The target is the PH domain of human Tectonin beta-propeller repeat-containing protein 1: KTGALQWWCDWKPHKWVDVRLALEQFTGHDGVRDSILFIYYVVHEEKKYIHIFLNEVVALVPVLNETKHSFALYTPERTRQRWPVRLAAATEQDMNDWLALLSLSCC

The starting design is a helical minibinder of 87 residues: MSREEFKRQLREVIRAAERFLRTPSQGNYLFTVQKIAQLGFAISDEDLRELLLQAIRAMRRMVKGIDVEEFRRRLRSLIRRMRRFLQ

Computed backbone of the complex, before any changes:
């Protein structure tokens, strides 16, 4: 699954930044399914990337917001960006679709 | 992306992974994953995609100190298989 979302950047100034998510699922050598979530964004016309192993996600939480359909990923390790990872979908349906898929891939 | 640009980026991934094999540091791990992420945006071949994802997992295990010698051997094998896509 891939899609365009927004990511809450806790830089100055704080703002939602357009990103592309790609969820990659694969089977390890031991038969265990693993998933990696890639987050792609652009800074000063340079493409940048971070990645999250979903089996390392501690919590996946919807964030109630009047203007954003957002959720947060909590990891035990900080990414290069701020912790938690806060993401927003364009619609409530898109948010629910991502939450359902990510929930199945966590644990 | 063109076939030539694809091969150029795949060579960069392989070089980064080989550097990680020589010096399995967190820095070399993250550098290699960044190169894979840049390439992965354009990959249509499922076999190559699987190899790249398995390589990320192997490197992760090595930097965490989990079954290091086993995953070193697996990573060498994965790199050899990636080279077939340069032909």
């Amino acid at each position: 699954k891939t899609g365009a979302l927004q990511w809450w950047c806790d830089w100055k100034p704080h703002k939602w930044v357009d990103v592309r998510l790609a969820l990659e699922q694969f089977t390890g050598h031991d038969g265990v399914r693993d998933s990696i979530l890639f987050i792609y964004y652009v800074v000063h016309e340079e493409k940048k990337y971070i990645h999250i192993f979903l089996n390392e996600v501690v919590a996946l939480v919807p964030v109630l917001n009047e203007t954003k359909h957002s959720f947060a990923l909590y990891t035990p390790e900080r990414t290069r960006q701020r912790w938690p990872v806060r993401l927003a979908a364009a619609t409530e349906q898109d948010m629910n679709d991502w939450l359902a898929l990510l929930s199945l891939s966590c644990c | 992306m063109s076939r030539e640009e694809f091969k150029r980026q795949l060579r960069e991934v392989i070089r980064a992974a080989e550097r990680f094999l020589r010096t399995p540091s967190q820095g070399n791990y993250l550098f290699t994953v960044q190169k894979i992420a840049q390439l992965g945006f354009a990959i249509s071949d499922e076999d190559l995609r699987e190899l790249l994802l398995q390589a990320i997992r192997a490197m992760r295990r090595m930097v965490k100190g989990i079954d290091v010698e086993e995953f070193r051997r697996r990573l060498r094998s994965l790199i050899r298989r990636m080279r077939r896509f340069l032909q």

The site lies mostly on the target's beta strands, where F26, I36, F38, Y49, H51 and F53 form a largely aromatic surface. Around it sit the target's acidic E24, D30, D34, E56 and E77, along with a loop histidine, H29. The binder lays helix 2 against Y49 and H51, runs helix 3 across the phenylalanines and acids, and reaches H29 from helices 3 and 4.

Every structure here is computed, and every outcome comes from comparing predicted interfaces rather than from measurement. Each variant is built on the best design so far, called the reference, and judged against it.

We begin with A to G at position 37, in helix 2, where the binder's alanine rests against target Y49. The variant ranks worse than the reference, and the calculation cannot place it reliably on the target. Glycine removes the methyl group and makes a helix more flexible, and either could account for the loss.

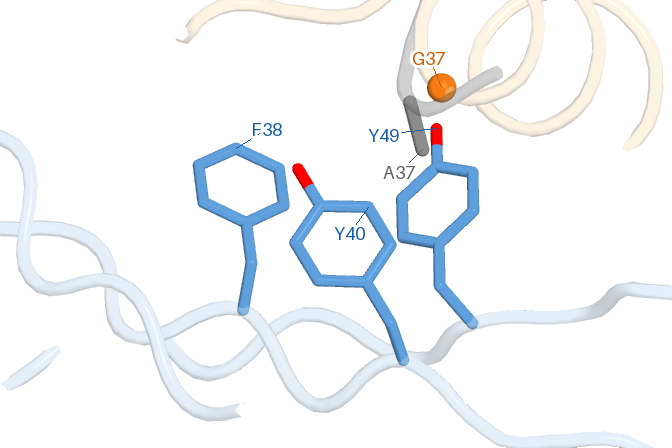
A to G at binder position 37, with the old side chain in gray, the new residue in orange and target F38, Y40 and Y49 in blue. Dashes in these pictures mark polar contacts in a single prediction; the description keeps to bonds found in a majority of the models.

The next variant pairs A to L at position 37 with R to V at position 60. The alanine touches target Y49, while the arginine, in helix 3, lies against target F53 and forms salt bridges with E56 and E77. The calculation disfavors the pair. No dependable binding mode emerges, so crowding by leucine and the loss of the salt bridges both remain possible causes.

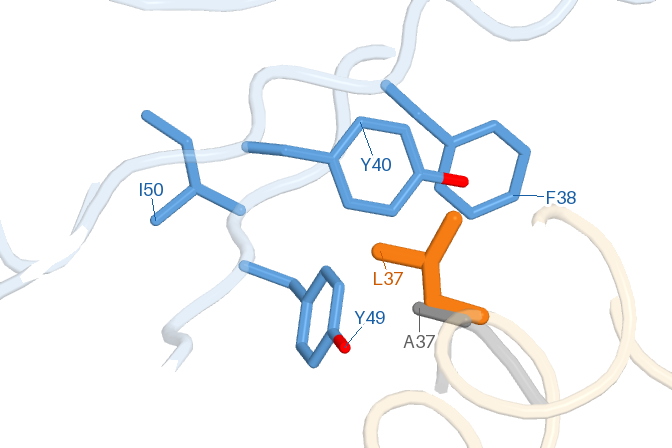
A to L at position 37, overlaid on the reference pose beside target F38, Y40, Y49 and I50.

Q to V at position 34 replaces another helix 2 residue that leans on target Y49. This variant scores below the reference, and its placement is uncertain. Valine is shorter than glutamine, has no side-chain hydrogen bonding and is less at home in a helix, any of which might matter.

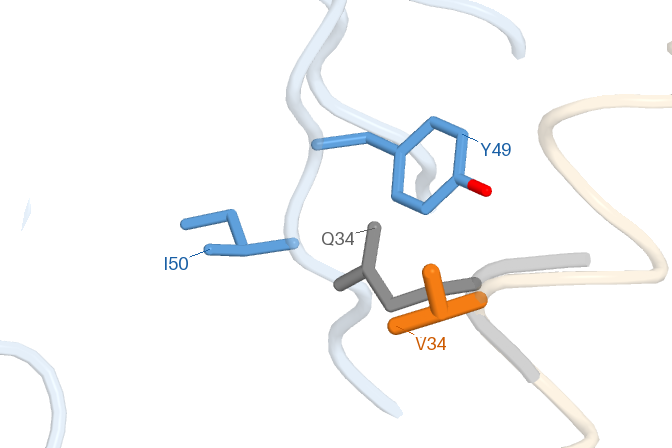
Q to V at position 34, near target Y49 and I50.

In helix 3, E to Y at position 50 changes a glutamate that contacts target F26 and hydrogen bonds to the backbone of T27. The result is about level with the reference, so the edit is not kept. Tyrosine preserves the backbone bond but gives up the F26 contact, and binder R57 stops packing against target D34. The position apparently does not require a negative charge.

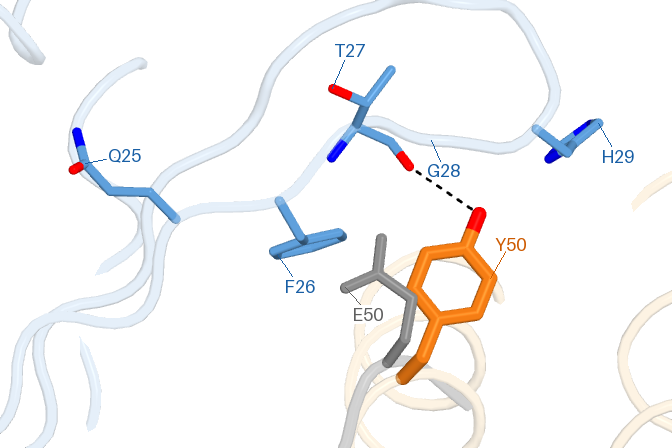
E to Y at position 50, with the target stretch from Q25 to H29.

I to Y at position 56 alters a helix 3 residue nestled among target I36, F38 and F53. The edit is predicted to destabilize the complex. There is no trustworthy structure to inspect, but a long ring with a polar tip probably fits poorly in the hydrophobic space that isoleucine fills.

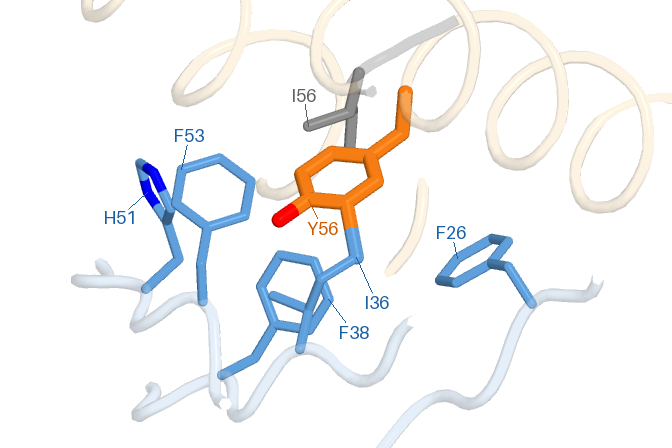
I to Y at position 56, among target F26, I36, F38, H51 and F53.

Further along helix 3, K to H at position 64 swaps out a lysine that forms a salt bridge with target E56. The ranking hardly moves, and the reference keeps its lysine. Histidine only grazes target E77, while target H29 loses its hydrogen bond from binder R57 and its contact with binder F71. The lysine's salt bridge seems to be dispensable.

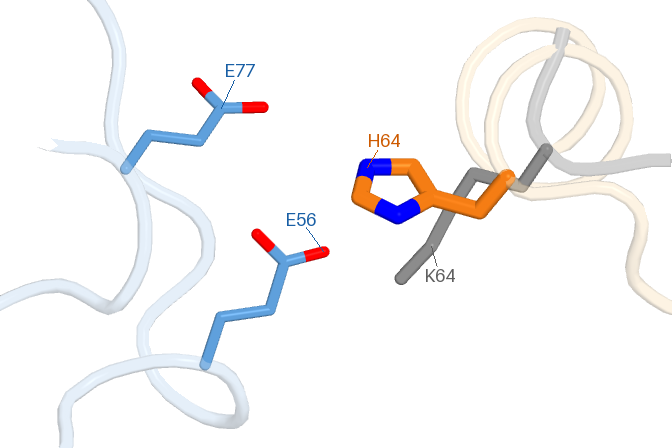
K to H at position 64, with target E56 and E77.

Y to S at position 29 edits a helix 2 tyrosine that both presses against target H51 and hydrogen bonds to it. Serine is disfavored by the calculation, which finds no convincing arrangement for the complex. Although serine retains a hydroxyl, it likely falls short of the histidine, and it has no ring to offer.

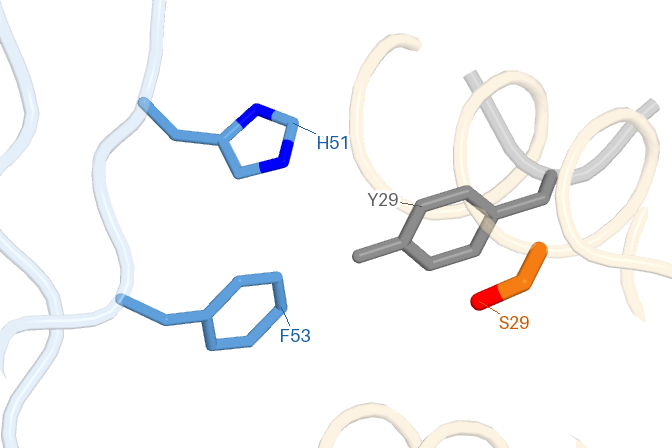
Y to S at position 29, beside target H51 and F53.

E to K at position 50 returns to the glutamate that meets target F26 and the T27 backbone. The variant ranks worse, and its contacts cannot be read with confidence. Since tyrosine is tolerated here, the trouble probably lies in adding lysine's positive charge, perhaps because the binder is already rich in arginine.

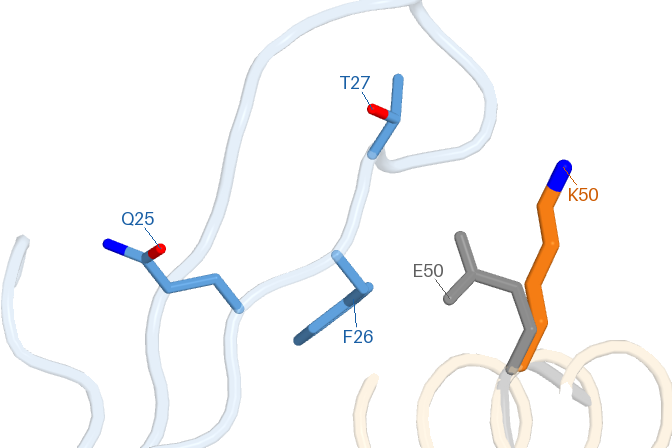
E to K at position 50, next to target Q25, F26 and T27.

Two helix 3 edits now come together, L to Y at position 53 and I to E at position 56. The leucine sits against target E24, F26 and F38, and the isoleucine against target I36, F38 and F53. Together they score below the reference, with no well-defined docking. Burying a carboxylate among hydrophobic residues is a plausible cost, though the tyrosine's share cannot be separated.

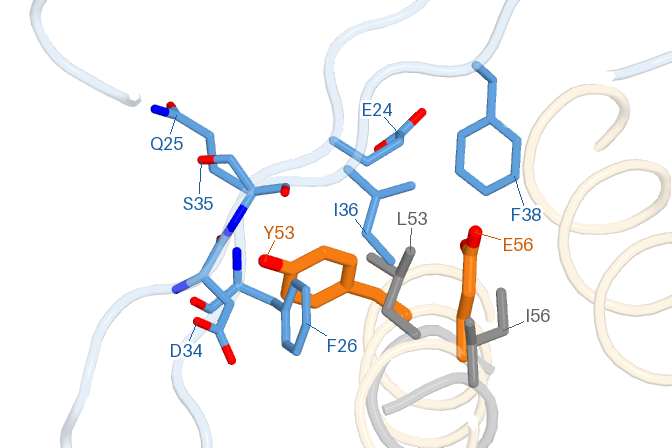
L to Y at position 53 and I to E at position 56, overlaid on the reference pose near target E24, F26, D34, I36 and F38.

Another pair combines Q to V at position 34 with L to V at position 53, changing residues that touch target Y49 and target E24, F26 and F38, respectively. The combination is predicted to destabilize the complex, and the binder's position is left unresolved. The edit at 34 already ranks worse alone, so this says little about valine at 53.

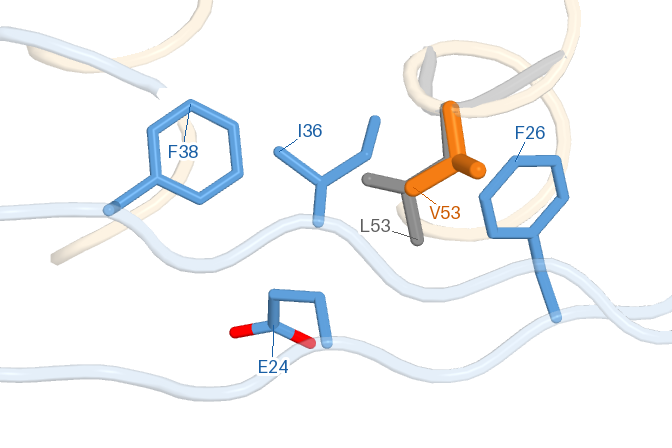
L to V at position 53, overlaid on the reference pose with target E24, F26, I36 and F38.

A to Q at position 37 puts a longer, polar side chain where alanine meets target Y49. It ranks worse than the reference and yields no reliable geometry. With glycine also disfavored, the simplest reading is that this spot suits a small, helix-forming residue and has little room for more.

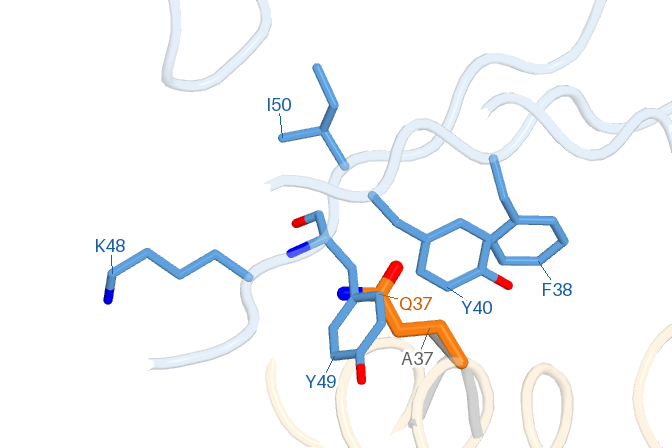
A to Q at position 37, overlaid on the reference pose near target F38, Y40, K48, Y49 and I50.

V to A at position 33 and I to V at position 56 each trim a hydrophobic side chain. The original valine contacts target H51, and the isoleucine contacts target I36, F38 and F53. This variant is disfavored, and the calculation does not settle on a bound structure. Looser packing is a reasonable guess, but either edit could be responsible.

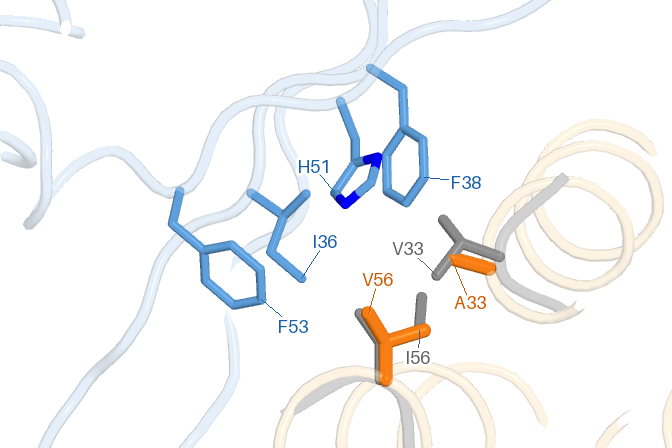
I to V at position 56 and V to A at position 33, overlaid on the reference pose with target I36, F38, H51 and F53.

In helix 4, F to N at position 71 replaces a phenylalanine that lies against target H29. The variant scores above the reference and takes its place, so N71 is carried forward. Asparagine makes no consistent contact with the target, and the contacts therefore do not explain the gain. A polar residue may simply suit this edge of the interface better than a large hydrophobic ring.

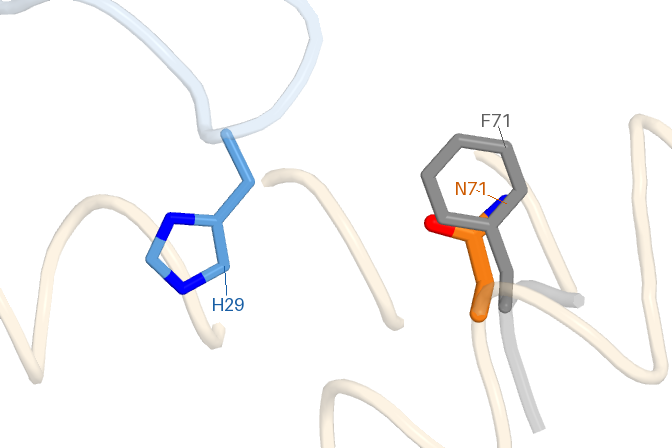
F to N at position 71, near target H29.

On that background come A to I at position 37 and L to V at position 53. In the current reference, the alanine touches target Y49 and the leucine touches target E24 and F26. The pair ranks far worse, with no credible placement on the target. Both new residues branch close to the backbone, which helices tend to dislike. Isoleucine may also crowd its neighbors while valine leaves a gap, but neither is tested alone.

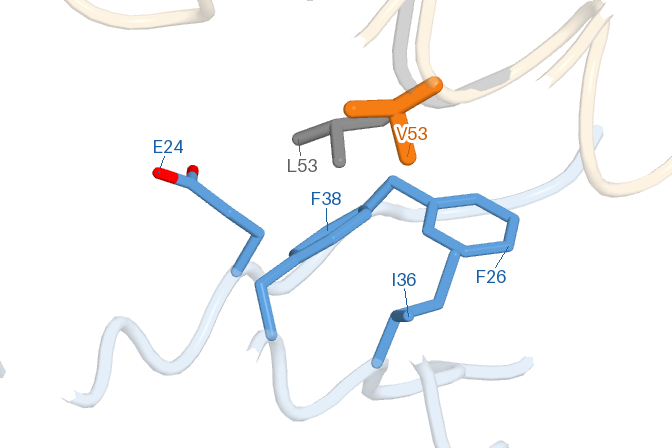
L to V at position 53, facing target E24, F26, I36 and F38.

R to E at position 74 reverses the charge of a helix 4 residue in contact with target H29. The calculation favors it, and E74 joins N71 in the reference. The glutamate still rests against H29, and binder E70 now touches that histidine and hydrogen bonds to it. A more acidic helix face may be a better partner for the histidine, with part of the benefit arriving through a neighboring residue.

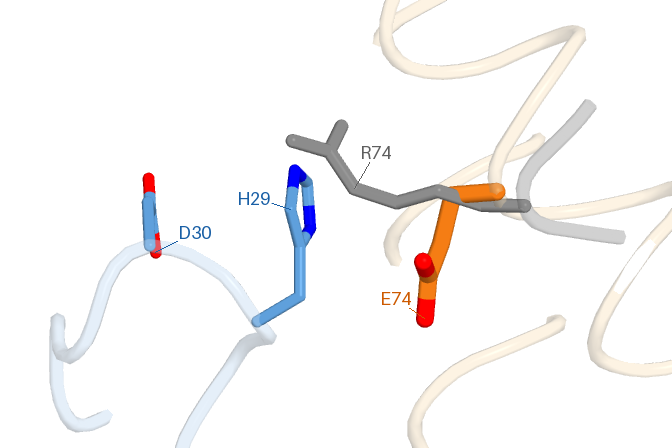
R to E at position 74, with target H29 and D30.

Back in helix 3, E to L at position 50 is paired with L to F at position 53. In this reference the glutamate only brushes target F26 and T27, and the leucine contacts target E24 and F26. The variant scores far above the reference, and both edits are kept.

Binder L50 now sits against target F26, while binder F53 spans target E24, F26 and F38. Helix 2 gains as well: binder Q34 hydrogen bonds to the backbone of target Y49, binder A37 reaches target F38, and binder F41 meets target A22. Binder E70 no longer packs against target H29, though their hydrogen bond remains. Fuller hydrophobic coverage of the aromatic patch probably seats both helices better, but the credit belongs to the two edits jointly.

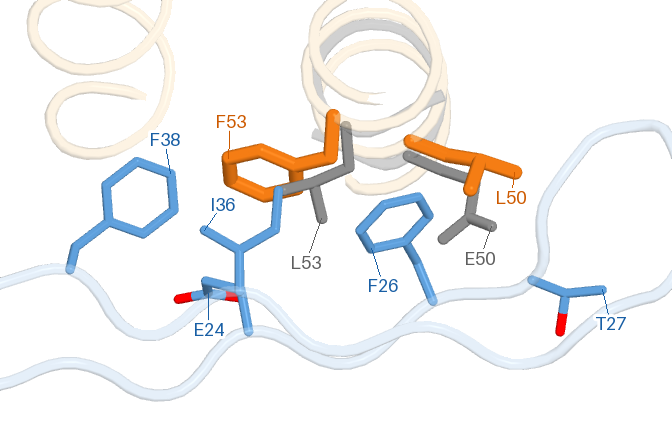
L to F at position 53 and E to L at position 50, with target E24, F26, T27, I36 and F38.

The best design overall carries L50, F53, N71 and E74. It ranks far better than the start, and its interface is predicted with confidence. Its sequence is: MSREEFKRQLREVIRAAERFLRTPSQGNYLFTVQKIAQLGFAISDEDLRLLLFQAIRAMRRMVKGIDVEENRRELRSLIRRMRRFLQ

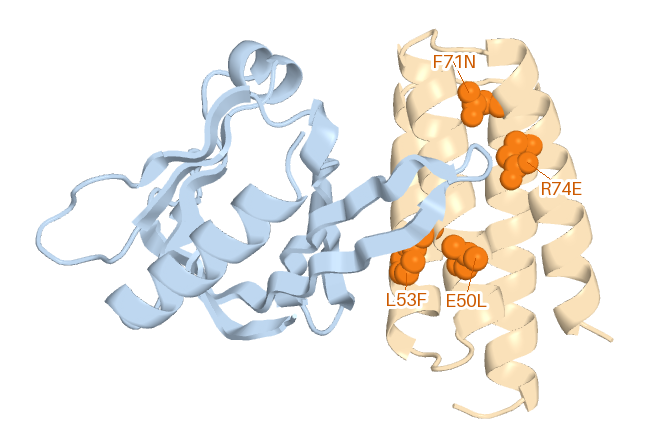
The whole final complex, with the target in pale blue, the binder in pale orange and the side chains that differ from the start as orange spheres.

What the predictions favor against this target is a well-fitted hydrophobic center on helix 3. Binder L50 and F53 together cover target F26 and F38, while binder I56 fits among target I36, F38 and F53. On helix 2, they favor keeping tyrosine at 29 against target H51, and glutamine at 34 and a small alanine at 37 against target Y49. Binder V33 and F41 extend that packing, although their individual contributions are not isolated.

Around the center, the favored design is polar. Binder R49 pairs with target E24, R57 with target D30 and D34, and R60 with target E56 and E77, though none of these arginines is edited alone. Position 64 accepts histidine about as well as lysine. Near target H29, the calculation prefers asparagine to phenylalanine at binder position 71, and glutamate to arginine at 74.

The predictions argue against serine at binder position 29, valine at 34, glycine or a larger side chain at 37, lysine at 50 and tyrosine at 56. Shrinking the residues at 33, 53 or 56, placing a charge at 56, and introducing tyrosine at 53 or valine at 60 also look unpromising, with the caution that these edits appear only in pairs.